# Recognition of an anti-anti-sigma factor by a nanobody

The target is an anti-anti-sigma factor from the bacterium Telmatospirillum.

Target sequence: MDQSDDTCVTLVLDDARTVATADETLLLLREALHQDLPVTIDCTALTASDLSFIQLLLAGQRAFSAAGRDLAVRATEGGPLEAALKAGGFLGSSDICDFITFTA

The site lies near its N-terminus, where a β-strand runs beside a helix and adjoining loops. The binder is a nanobody (VHH) of 124 residues.

Starting sequence: QVQLVESGGGLVQAGDSLRLACAASGISISGYNMGWFRQAPGKEREYIARISRDGRLLYYADSVKGRYTISRDNAKNTAYLQMNSLKPEDTANYYCAADGGEIFSGSEEDVDYWGQGTQVTVSS

Predicted starting complex, target first:
């Protein structure tokens, strides 16, 4: 993590994060944006993901960056988010992989 | 009458674990962000953990991150603080707090209800 401050707020996104849950995910990201601290999104309990979630993460990163705030994502190596990134051709892209950390 | 009642405090040795509970009455905690503060003798009160209504936003102070876990059980109307790897520096009065604000705030001034506190003493 490239953060200089260890203190952050964690947003836990579990379950399926797909187009069917996109409205809820957007509201959760908006609530996270109102925090005064850096935010880490914990996706390690995610059960499903799709392109809509990737697009929300990208939009979230842009919104946090515009507000001068840091956003980071944690995901499971071999998990649903990595699979969605691979299927969409994002794996290896610096635009999204710079703020996502995969753990075993 | 709204009450937050902390329990689970006590005297333990360094390295031990404790689980604090905060049982609410007069409110449903489902409408509240819940948090834990602590105050050691001669020190200012410290906001050490908080959890949003749906449990999805979490905060921990650096002094407890990795050792403490906040949780909630809205069906039992109770918030919890699991404290592992306790150190003498964790000795303090621990207070439960409920914050009904729309935003997941780190501000003590936004707390609507306070518990009376439970003492945790960690001997070396």
């Amino acid at each position: 993590m490239d953060q200089s401050d260890d203190t952050c707020v964690t947003l836990v996104l579990d379950d399926a994060r797909t187009v069917a849950t996109a409205d809820e995910t957007l509201l959760l990201l908006r609530e996270a944006l109102h925090q005064d601290l850096p935010v880490t999104i914990d996706c390690t309990a995610l059960t499903a993901s799709d392109l809509s979630f990737i697009q929300l993460l990208l939009a979230g990163q842009r919104a946090f960056s515009a507000a001068g705030r840091d956003l980071a994502v944690r995901a499971t190596e071999g998990g649903p988010l990595e699979a969605a990134l691979k299927a969409g051709g994002f794996l290896g892209s610096s635009d999204i992989c710079d703020f996502i950390t995969f753990t075993a | 009458q709204v009450q937050l009642v902390e329990s689970g405090g006590g005297l333990v040795q360094a390295g031990d674990s404790l689980r604090l509970a905060c049982a609410a009455s007069g409110i449903s905690i489902s409408g509240y962000n819940m948090g834990w503060f602590r105050q050691a003798p001669g020190k200012e009160r410290e906001y050490i953990a908080r959890i949003s209504r749906d449990g999805r936003l979490l905060y921990y102070a650096d002094s407890v991150k990795g050792r403490y876990t906040i949780s909630r059980d809205n069906a039992k109307n109770t918030a919890y603080l699991q404290m592992n790897s306790l150190k003498p520096e964790d000795t303090a009065n621990y207070y439960c707090a409920a914050d009904g604000g729309e935003i997941f705030s780190g501000s003590e001034e936004d707390v609507d209800y306070w518990g009376q506190g439970t003492q945790v003493t960690v001997s070396s």

Numbering is sequential along each chain and follows no antibody scheme. The binder's CDR2 loop pairs with the target strand, V9 to L13, through backbone hydrogen bonds, and reaches helix residues L28 and E31. CDR3 touches target V9 and Q35, while the framework meets target D6 and T7.

All structures here are predicted, and every binding outcome is computed from them rather than measured. Each candidate is made from, and compared with, the parent, the best design so far.

## L58->E

Binder L58, in CDR2, pairs its backbone with target T10 and rests against V12. Should L58->E be adopted, the target is predicted to be held more weakly, so the parent stays.

Glutamate preserves both contacts, and binder R56 gains a salt bridge to target E24. The contacts do not explain the decline.

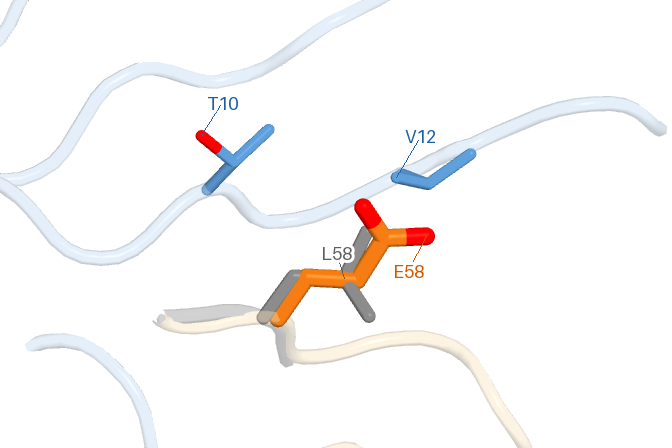
L58->E beside target T10 and V12, with the old side chain gray, the new one orange and target residues blue. Dashes in these pictures mark polar contacts in a single prediction; some don't hold up in repeat predictions, and the text doesn't count them.

## L57->K

Binder L57, in CDR2, lies against target V9, L11 and E31, spanning strand and helix. In the L57->K variant, predicted recognition is far poorer, and the edit is dropped.

No reliable binding geometry emerges. Burying a charge beside valine and leucine probably costs more than attraction to target E31 could repay.

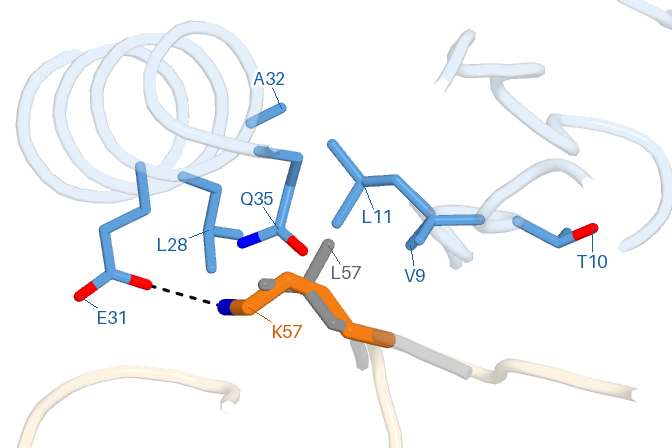
L57->K among target V9, L11, L28 and E31.

## R56->W, L57->H and F104->N

Binder R56 hydrogen-bonds to the target V12 backbone, forms salt bridges with D14 and D15, and leans on L28, though near the like-charged R17. Binder L57 touches target L11, and F104, in CDR3, meets target V9 and Q35. With these edits on the binder, predicted binding falls far below the parent's, and none is kept.

The candidate cannot be placed with confidence. Losing salt bridges and nonpolar packing together is a plausible cause.

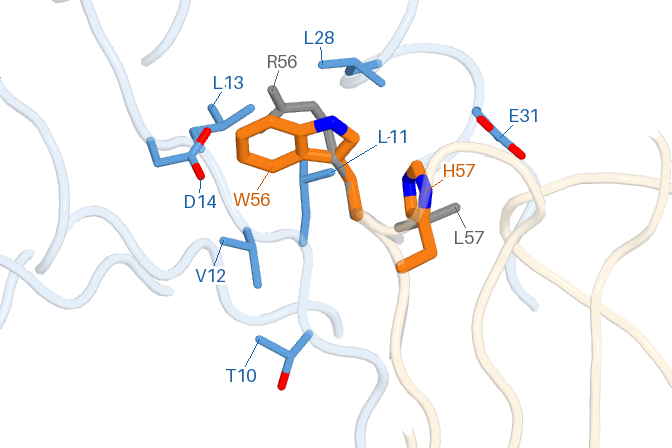
R56->W and L57->H laid onto the parent's pose, near target L11, V12, D14 and L28.

## R56->D, L57->V and F104->T

These edits replace the same binder residues, which face target D14 and D15, L11, and Q35 respectively. On evaluation, this candidate is predicted to bind far more weakly than the parent, which stands.

Its placement is uncertain. Aspartate may repel the target's acidic pair, while valine and threonine offer less packing surface.

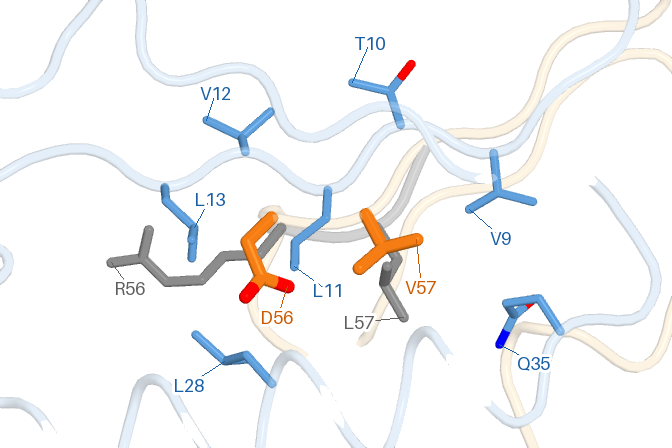
R56->D and L57->V laid onto the parent's pose, near target V9, L11, V12 and L28.

## R50->V and L58->M

Binder R50, in CDR2, only grazes target V9, Q35 and L37, while binder L58 lies along target T10 and V12. Should both edits be adopted, the modelled hold on the target will be far weaker, so neither is retained.

No convincing complex forms. R50 may support the binder's loops despite its scant target contact, but its effect cannot be separated from that of M58.

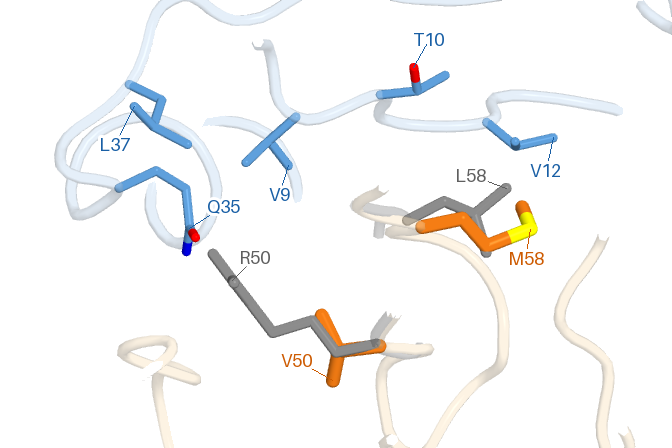
L58->M and R50->V laid onto the parent's pose, near target V9, V12, Q35 and L37.

## Y59->R and E102->L

Binder Y59, in CDR2, rests on target T7 and L37; binder E102, in CDR3, has no lasting contact. In this variant, predicted recognition is poorer, and the parent remains.

Arginine touches target V9 and L37, and binder L58 adds packing with target T10. However, binder L57 loses target V9, and framework D62 no longer rests on target D6. Removing the ring may shift how the binder sits.

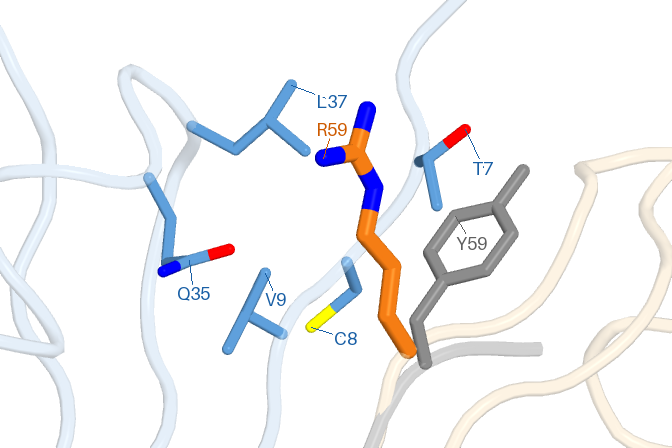
Y59->R beside target T7, V9 and L37.

## E102->D

This edit shortens binder E102, which has no steady partner, while preserving its charge. With E102->D on the binder, predicted binding rises, and the candidate becomes the parent.

Aspartate also makes no steady contact. Binder D62 no longer sits close to the like-charged target D6, which may relieve repulsion, but the contacts offer no direct explanation.

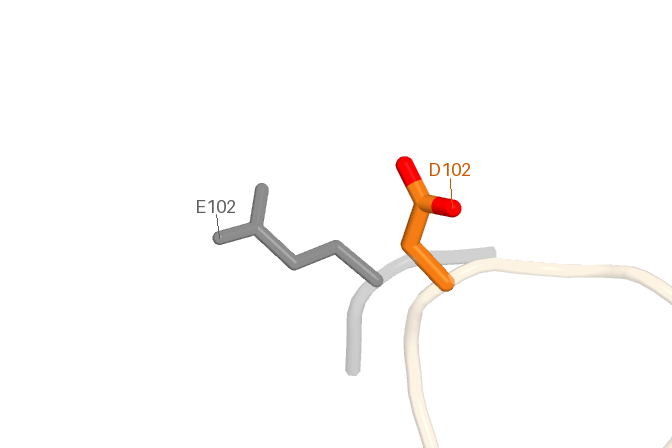
E102->D, with no target residue close enough to be drawn.

## R56->Y and L58->E

Binder R56 forms salt bridges with target D14 and D15, and binder L58 covers target V12. When evaluated, this candidate is expected to bind more weakly than the parent and is set aside.

Both positions keep their backbone pairing. Tyrosine lies against target L13 and L28 and hydrogen-bonds to D15 and R17, but the salt bridges vanish and binder D62 again approaches target D6. The gains apparently fall short of the combined costs.

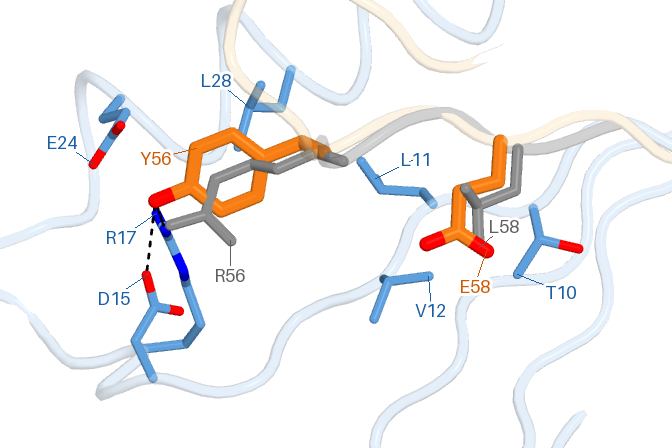
R56->Y and L58->E near target T10, V12, D15, R17 and L28.

## R56->Y and I103->N

Binder R56 engages target V12, D14, D15 and L28, whereas I103, in CDR3, has no persistent contact. Should this pair be adopted, the target is expected to be held more weakly, so the parent is unchanged.

Tyrosine keeps target V12 and L28 and hydrogen-bonds to E24. Binder L57 gains target Q35, while binder Y59 loses target L37. The lost salt bridges may go uncompensated here, or asparagine may unsettle CDR3.

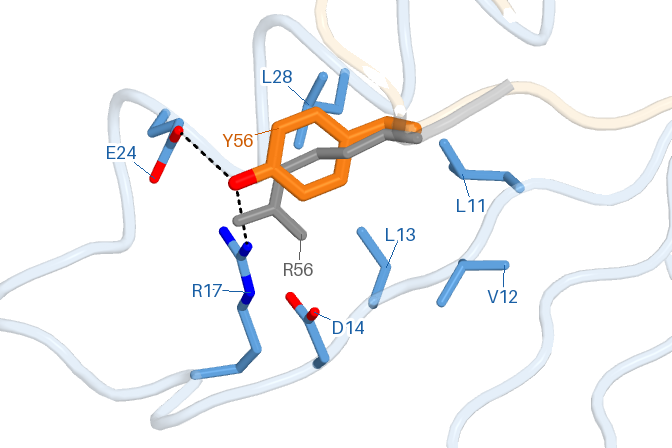
R56->Y near target V12, D14, E24 and L28.

## D54->N, R56->Y and G100->L

Binder D54, in CDR2, just brushes target L28; binder R56 pairs with target D14 and D15; and G100, in CDR3, has no stable contact. In this variant, predicted recognition is better, and all three edits carry forward.

N54 hydrogen-bonds to target E31, Y56 keeps target V12 and L28, and L100 finds no steady partner. Target Q35 trades packing with binder F104 for packing with L57 and hydrogen bonds to the D102 and F104 backbones. Binder Y59 loses target L37. A neutral amide plausibly suits E31 better than a carboxylate does, although no edit is isolated.

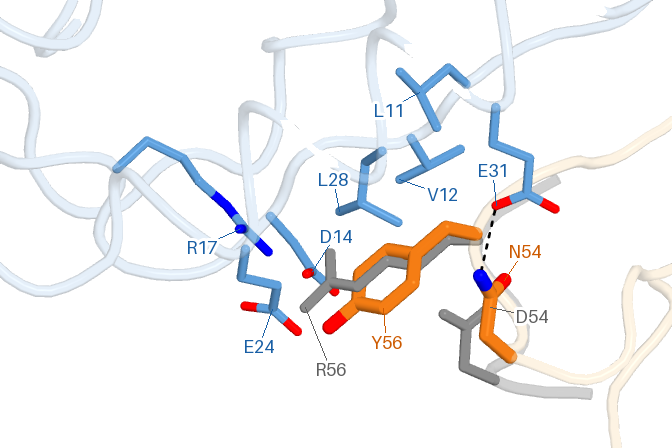
R56->Y and D54->N near target V12, L28 and E31.

## L58->E and I103->R

Binder L58 lies along target T10 and V12, and binder I103 now touches target Q35. With both edits on the binder, computed binding goes up, making this the new parent.

R103 rests against target H34 and Q35, hydrogen-bonds to the H34 backbone and forms a salt bridge with D36. Binder E58 keeps leucine's contacts, and Y56 adds target L13, D15 and R17. Arginine is the likelier source of the gain, since L58->E alone was unfavorable, though in an earlier parent.

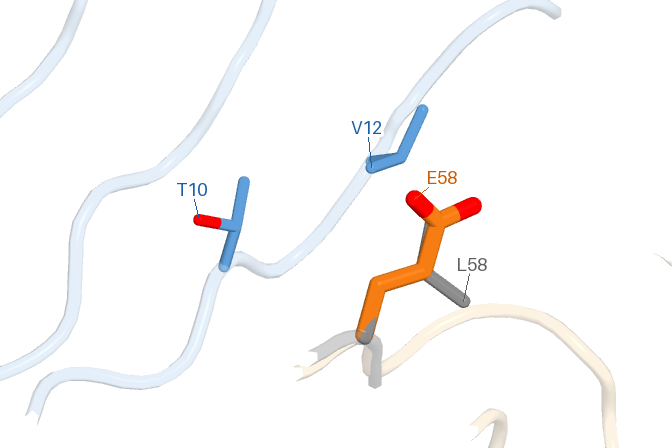
L58->E beside target T10 and V12.

## D102->N and F104->G

Binder D102 and F104 both hydrogen-bond through their backbones to target Q35, and the phenyl ring covers target T7 and V9. On evaluation, this candidate is predicted to bind far more weakly than the parent and is discarded.

It has no dependable pose. Glycine removes the ring and probably loosens CDR3, though the lost charge at 102 may contribute.

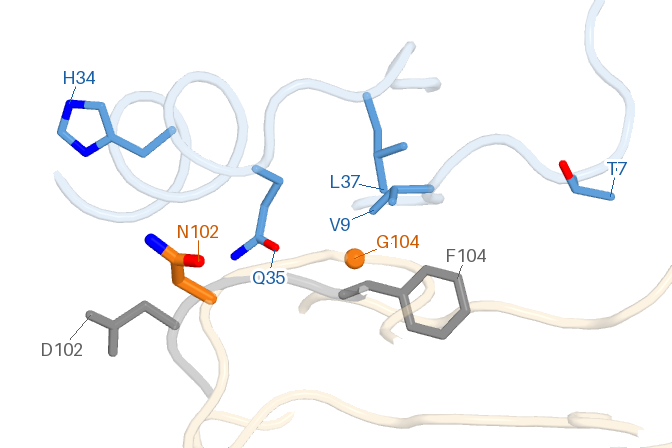
F104->G and D102->N near target T7, V9 and Q35.

## S52->D, Y56->N and L57->G

In CDR2, S52 skims target E31; Y56 engages target V12, L13, D15, R17 and L28; and L57 nestles among target L11, E31, A32 and Q35. Should these edits be adopted, the predicted hold will be far weaker, so the parent stays.

The complex is unresolved. Smaller side chains likely strip away central packing, while aspartate may repel target E31.

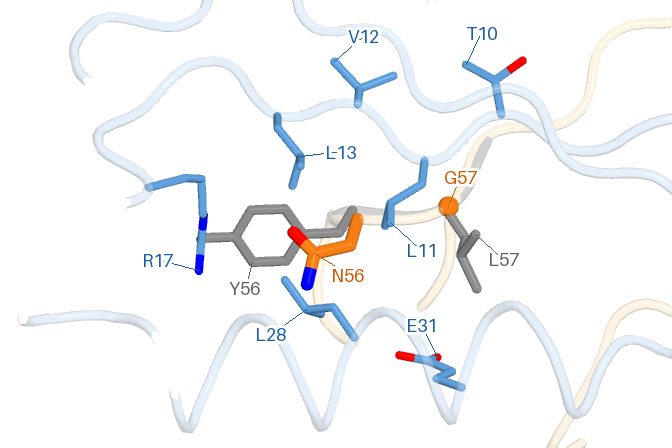
Y56->N and L57->G laid onto the parent's pose, near target L11, L13, L28 and E31.

## R103->D

Binder R103 contacts target H34, Q35 and D36 at the end of the helix. In the R103->D variant, predicted recognition is poorer, and arginine is retained.

Aspartate keeps only the packing with target H34, while binder L57 gains target V9. This single edit suggests that arginine's reach and positive charge both suit the surface around target D36.

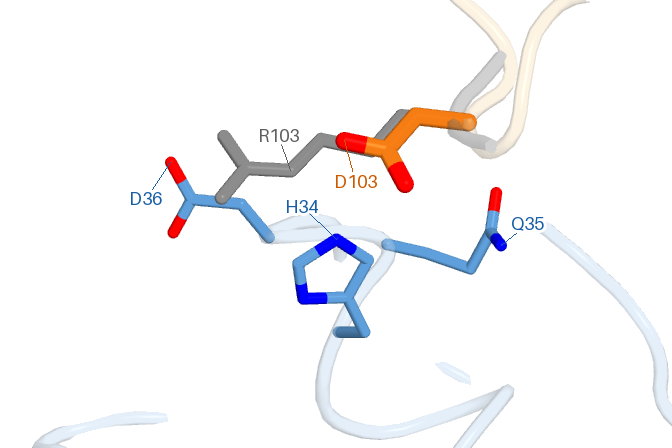
R103->D beside target H34, Q35 and D36.

## S52->A, N54->D and L57->Q

All three binder residues meet target E31: S52 marginally, N54 by a hydrogen bond and L57 by packing. With these edits on the binder, modelled binding drops steeply, and none carries forward.

No trustworthy arrangement is found. Aspartate returns a negative charge near target E31, and glutamine is probably too polar for target L11 and A32.

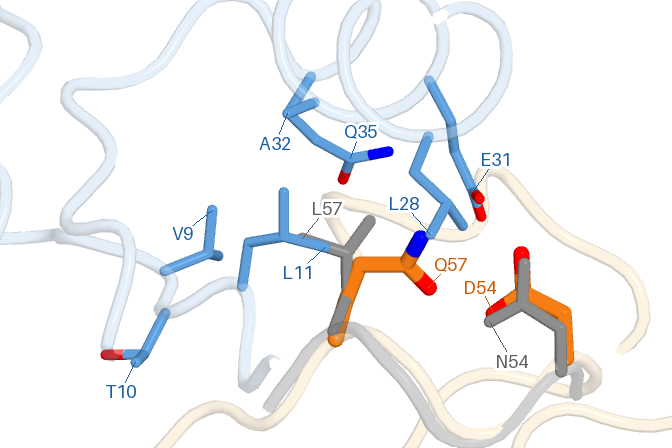
L57->Q and N54->D laid onto the parent's pose, near target L11, E31, A32 and Q35.

## S52->K, Y56->W and R103->Q

Binder S52 borders target E31, Y56 fits against target L13 and L28, and R103 pairs with target D36. Once evaluated, this candidate is expected to bind far more weakly than the parent, which is kept.

Its orientation remains uncertain. Lysine and tryptophan may crowd the CDR2 interface, and glutamine cannot form a salt bridge.

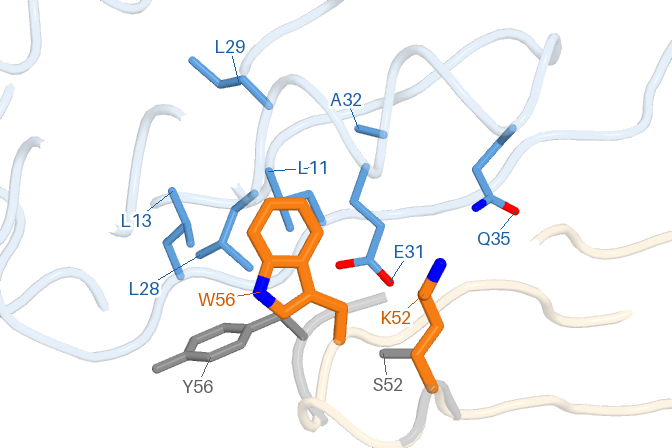
Y56->W and S52->K laid onto the parent's pose, near target L13, L28 and E31.

## Y56->L and F104->W

Binder Y56 combines packing on target L13 and L28 with hydrogen bonds to D15 and R17; binder F104 covers target T7 and V9. Should both edits be adopted, the target is predicted to be held far more weakly, so both are rejected.

The backbone hydrogen bonds survive. Leucine still touches target L28 but loses L13, D15 and R17, and tryptophan exchanges target T7 and V9 for L37. Shape and polar contacts appear to matter beyond hydrophobicity, though either edit could dominate.

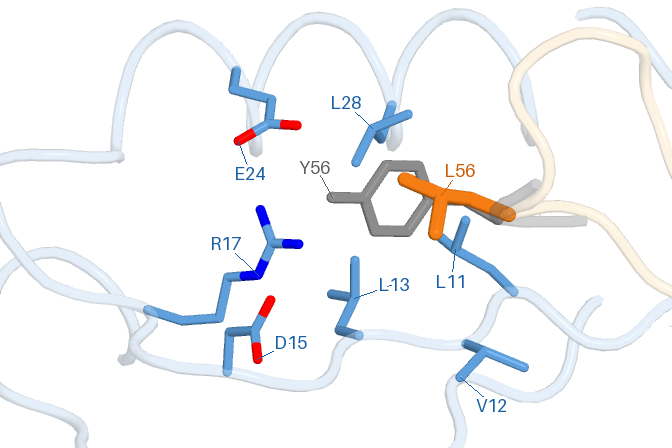
Y56->L near target L13, D15, R17 and L28.

## N54->V and Y56->I

Binder N54 hydrogen-bonds to target E31, and binder Y56 to target D15 and R17. In this variant, computed recognition is far poorer, and the parent stands.

The candidate settles into no clear pose. Neither new side chain can form hydrogen bonds, and their β-branching may distort CDR2.

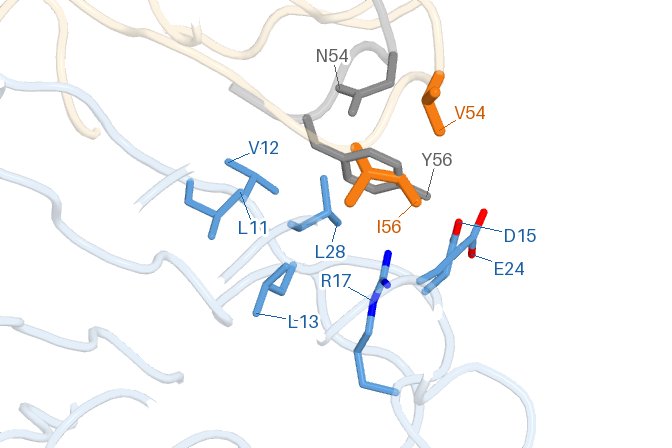
Y56->I and N54->V near target L13, D15, R17 and L28.

## Y56->W and L57->K

Binder Y56 and L57 together cover target L11, L13, L28 and A32. With these edits on the binder, predicted binding is down sharply, leaving the parent in place.

No reliable complex results. L57->K alone had a similar effect on the starting design, so lysine may suffice to explain the loss.

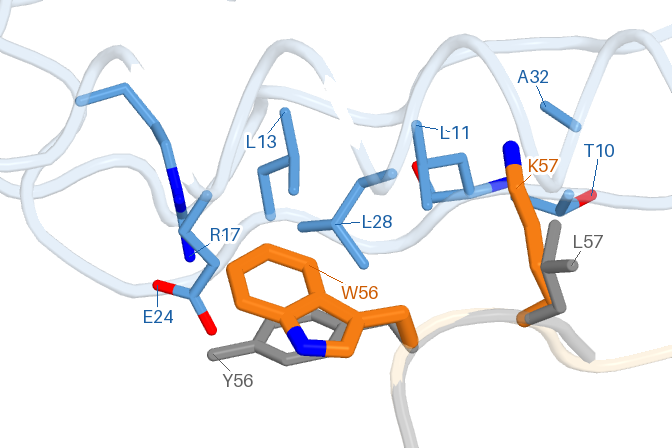
Y56->W and L57->K laid onto the parent's pose, near target L11, L13, L28 and A32.

## The resulting design and what the target favors

The best design is the candidate formed by L58->E and I103->R, which also inherits E102->D, D54->N, R56->Y and G100->L. It is predicted to bind far better than the starting design, with a confidently modelled interface.

Final sequence: QVQLVESGGGLVQAGDSLRLACAASGISISGYNMGWFRQAPGKEREYIARISRNGYLEYYADSVKGRYTISRDNAKNTAYLQMNSLKPEDTANYYCAADLGDRFSGSEEDVDYWGQGTQVTVSS

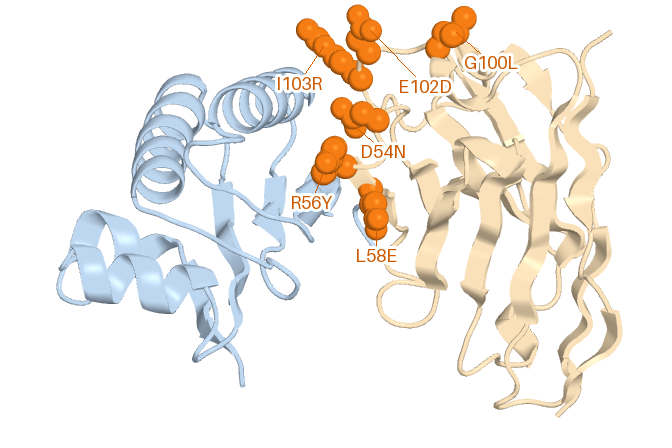
The whole final complex, with the target pale blue, the binder pale orange and side chains that differ from the start as orange spheres.

The predictions favor a CDR2 whose backbone pairs with target V12 and T10 at binder positions 56 and 58. Between them, leucine at 57 fits where strand meets helix. Every candidate replacing it fares far worse, although only lysine is tested alone. At 54, the preference appears to be a neutral hydrogen-bond donor for target E31.

Tyrosine at 56 offers a ring to target L13 and L28 and a hydroxyl to D15 and R17. Both it and glutamate at 58 occur in favorable and unfavorable candidates, so neither is an established gain alone.

In CDR3, the predictions favor a long, positive side chain at 103 for target H34 and D36, and phenylalanine at 104 for target T7 and V9, with backbone hydrogen bonds to Q35. Aspartate is preferred to glutamate at 102 for unclear reasons.

They disfavor charged, polar or smaller residues at 57 and an acid at 103. On the evidence of combined edits, they also argue against replacing F104 or putting tryptophan, aliphatic or small polar residues at 56.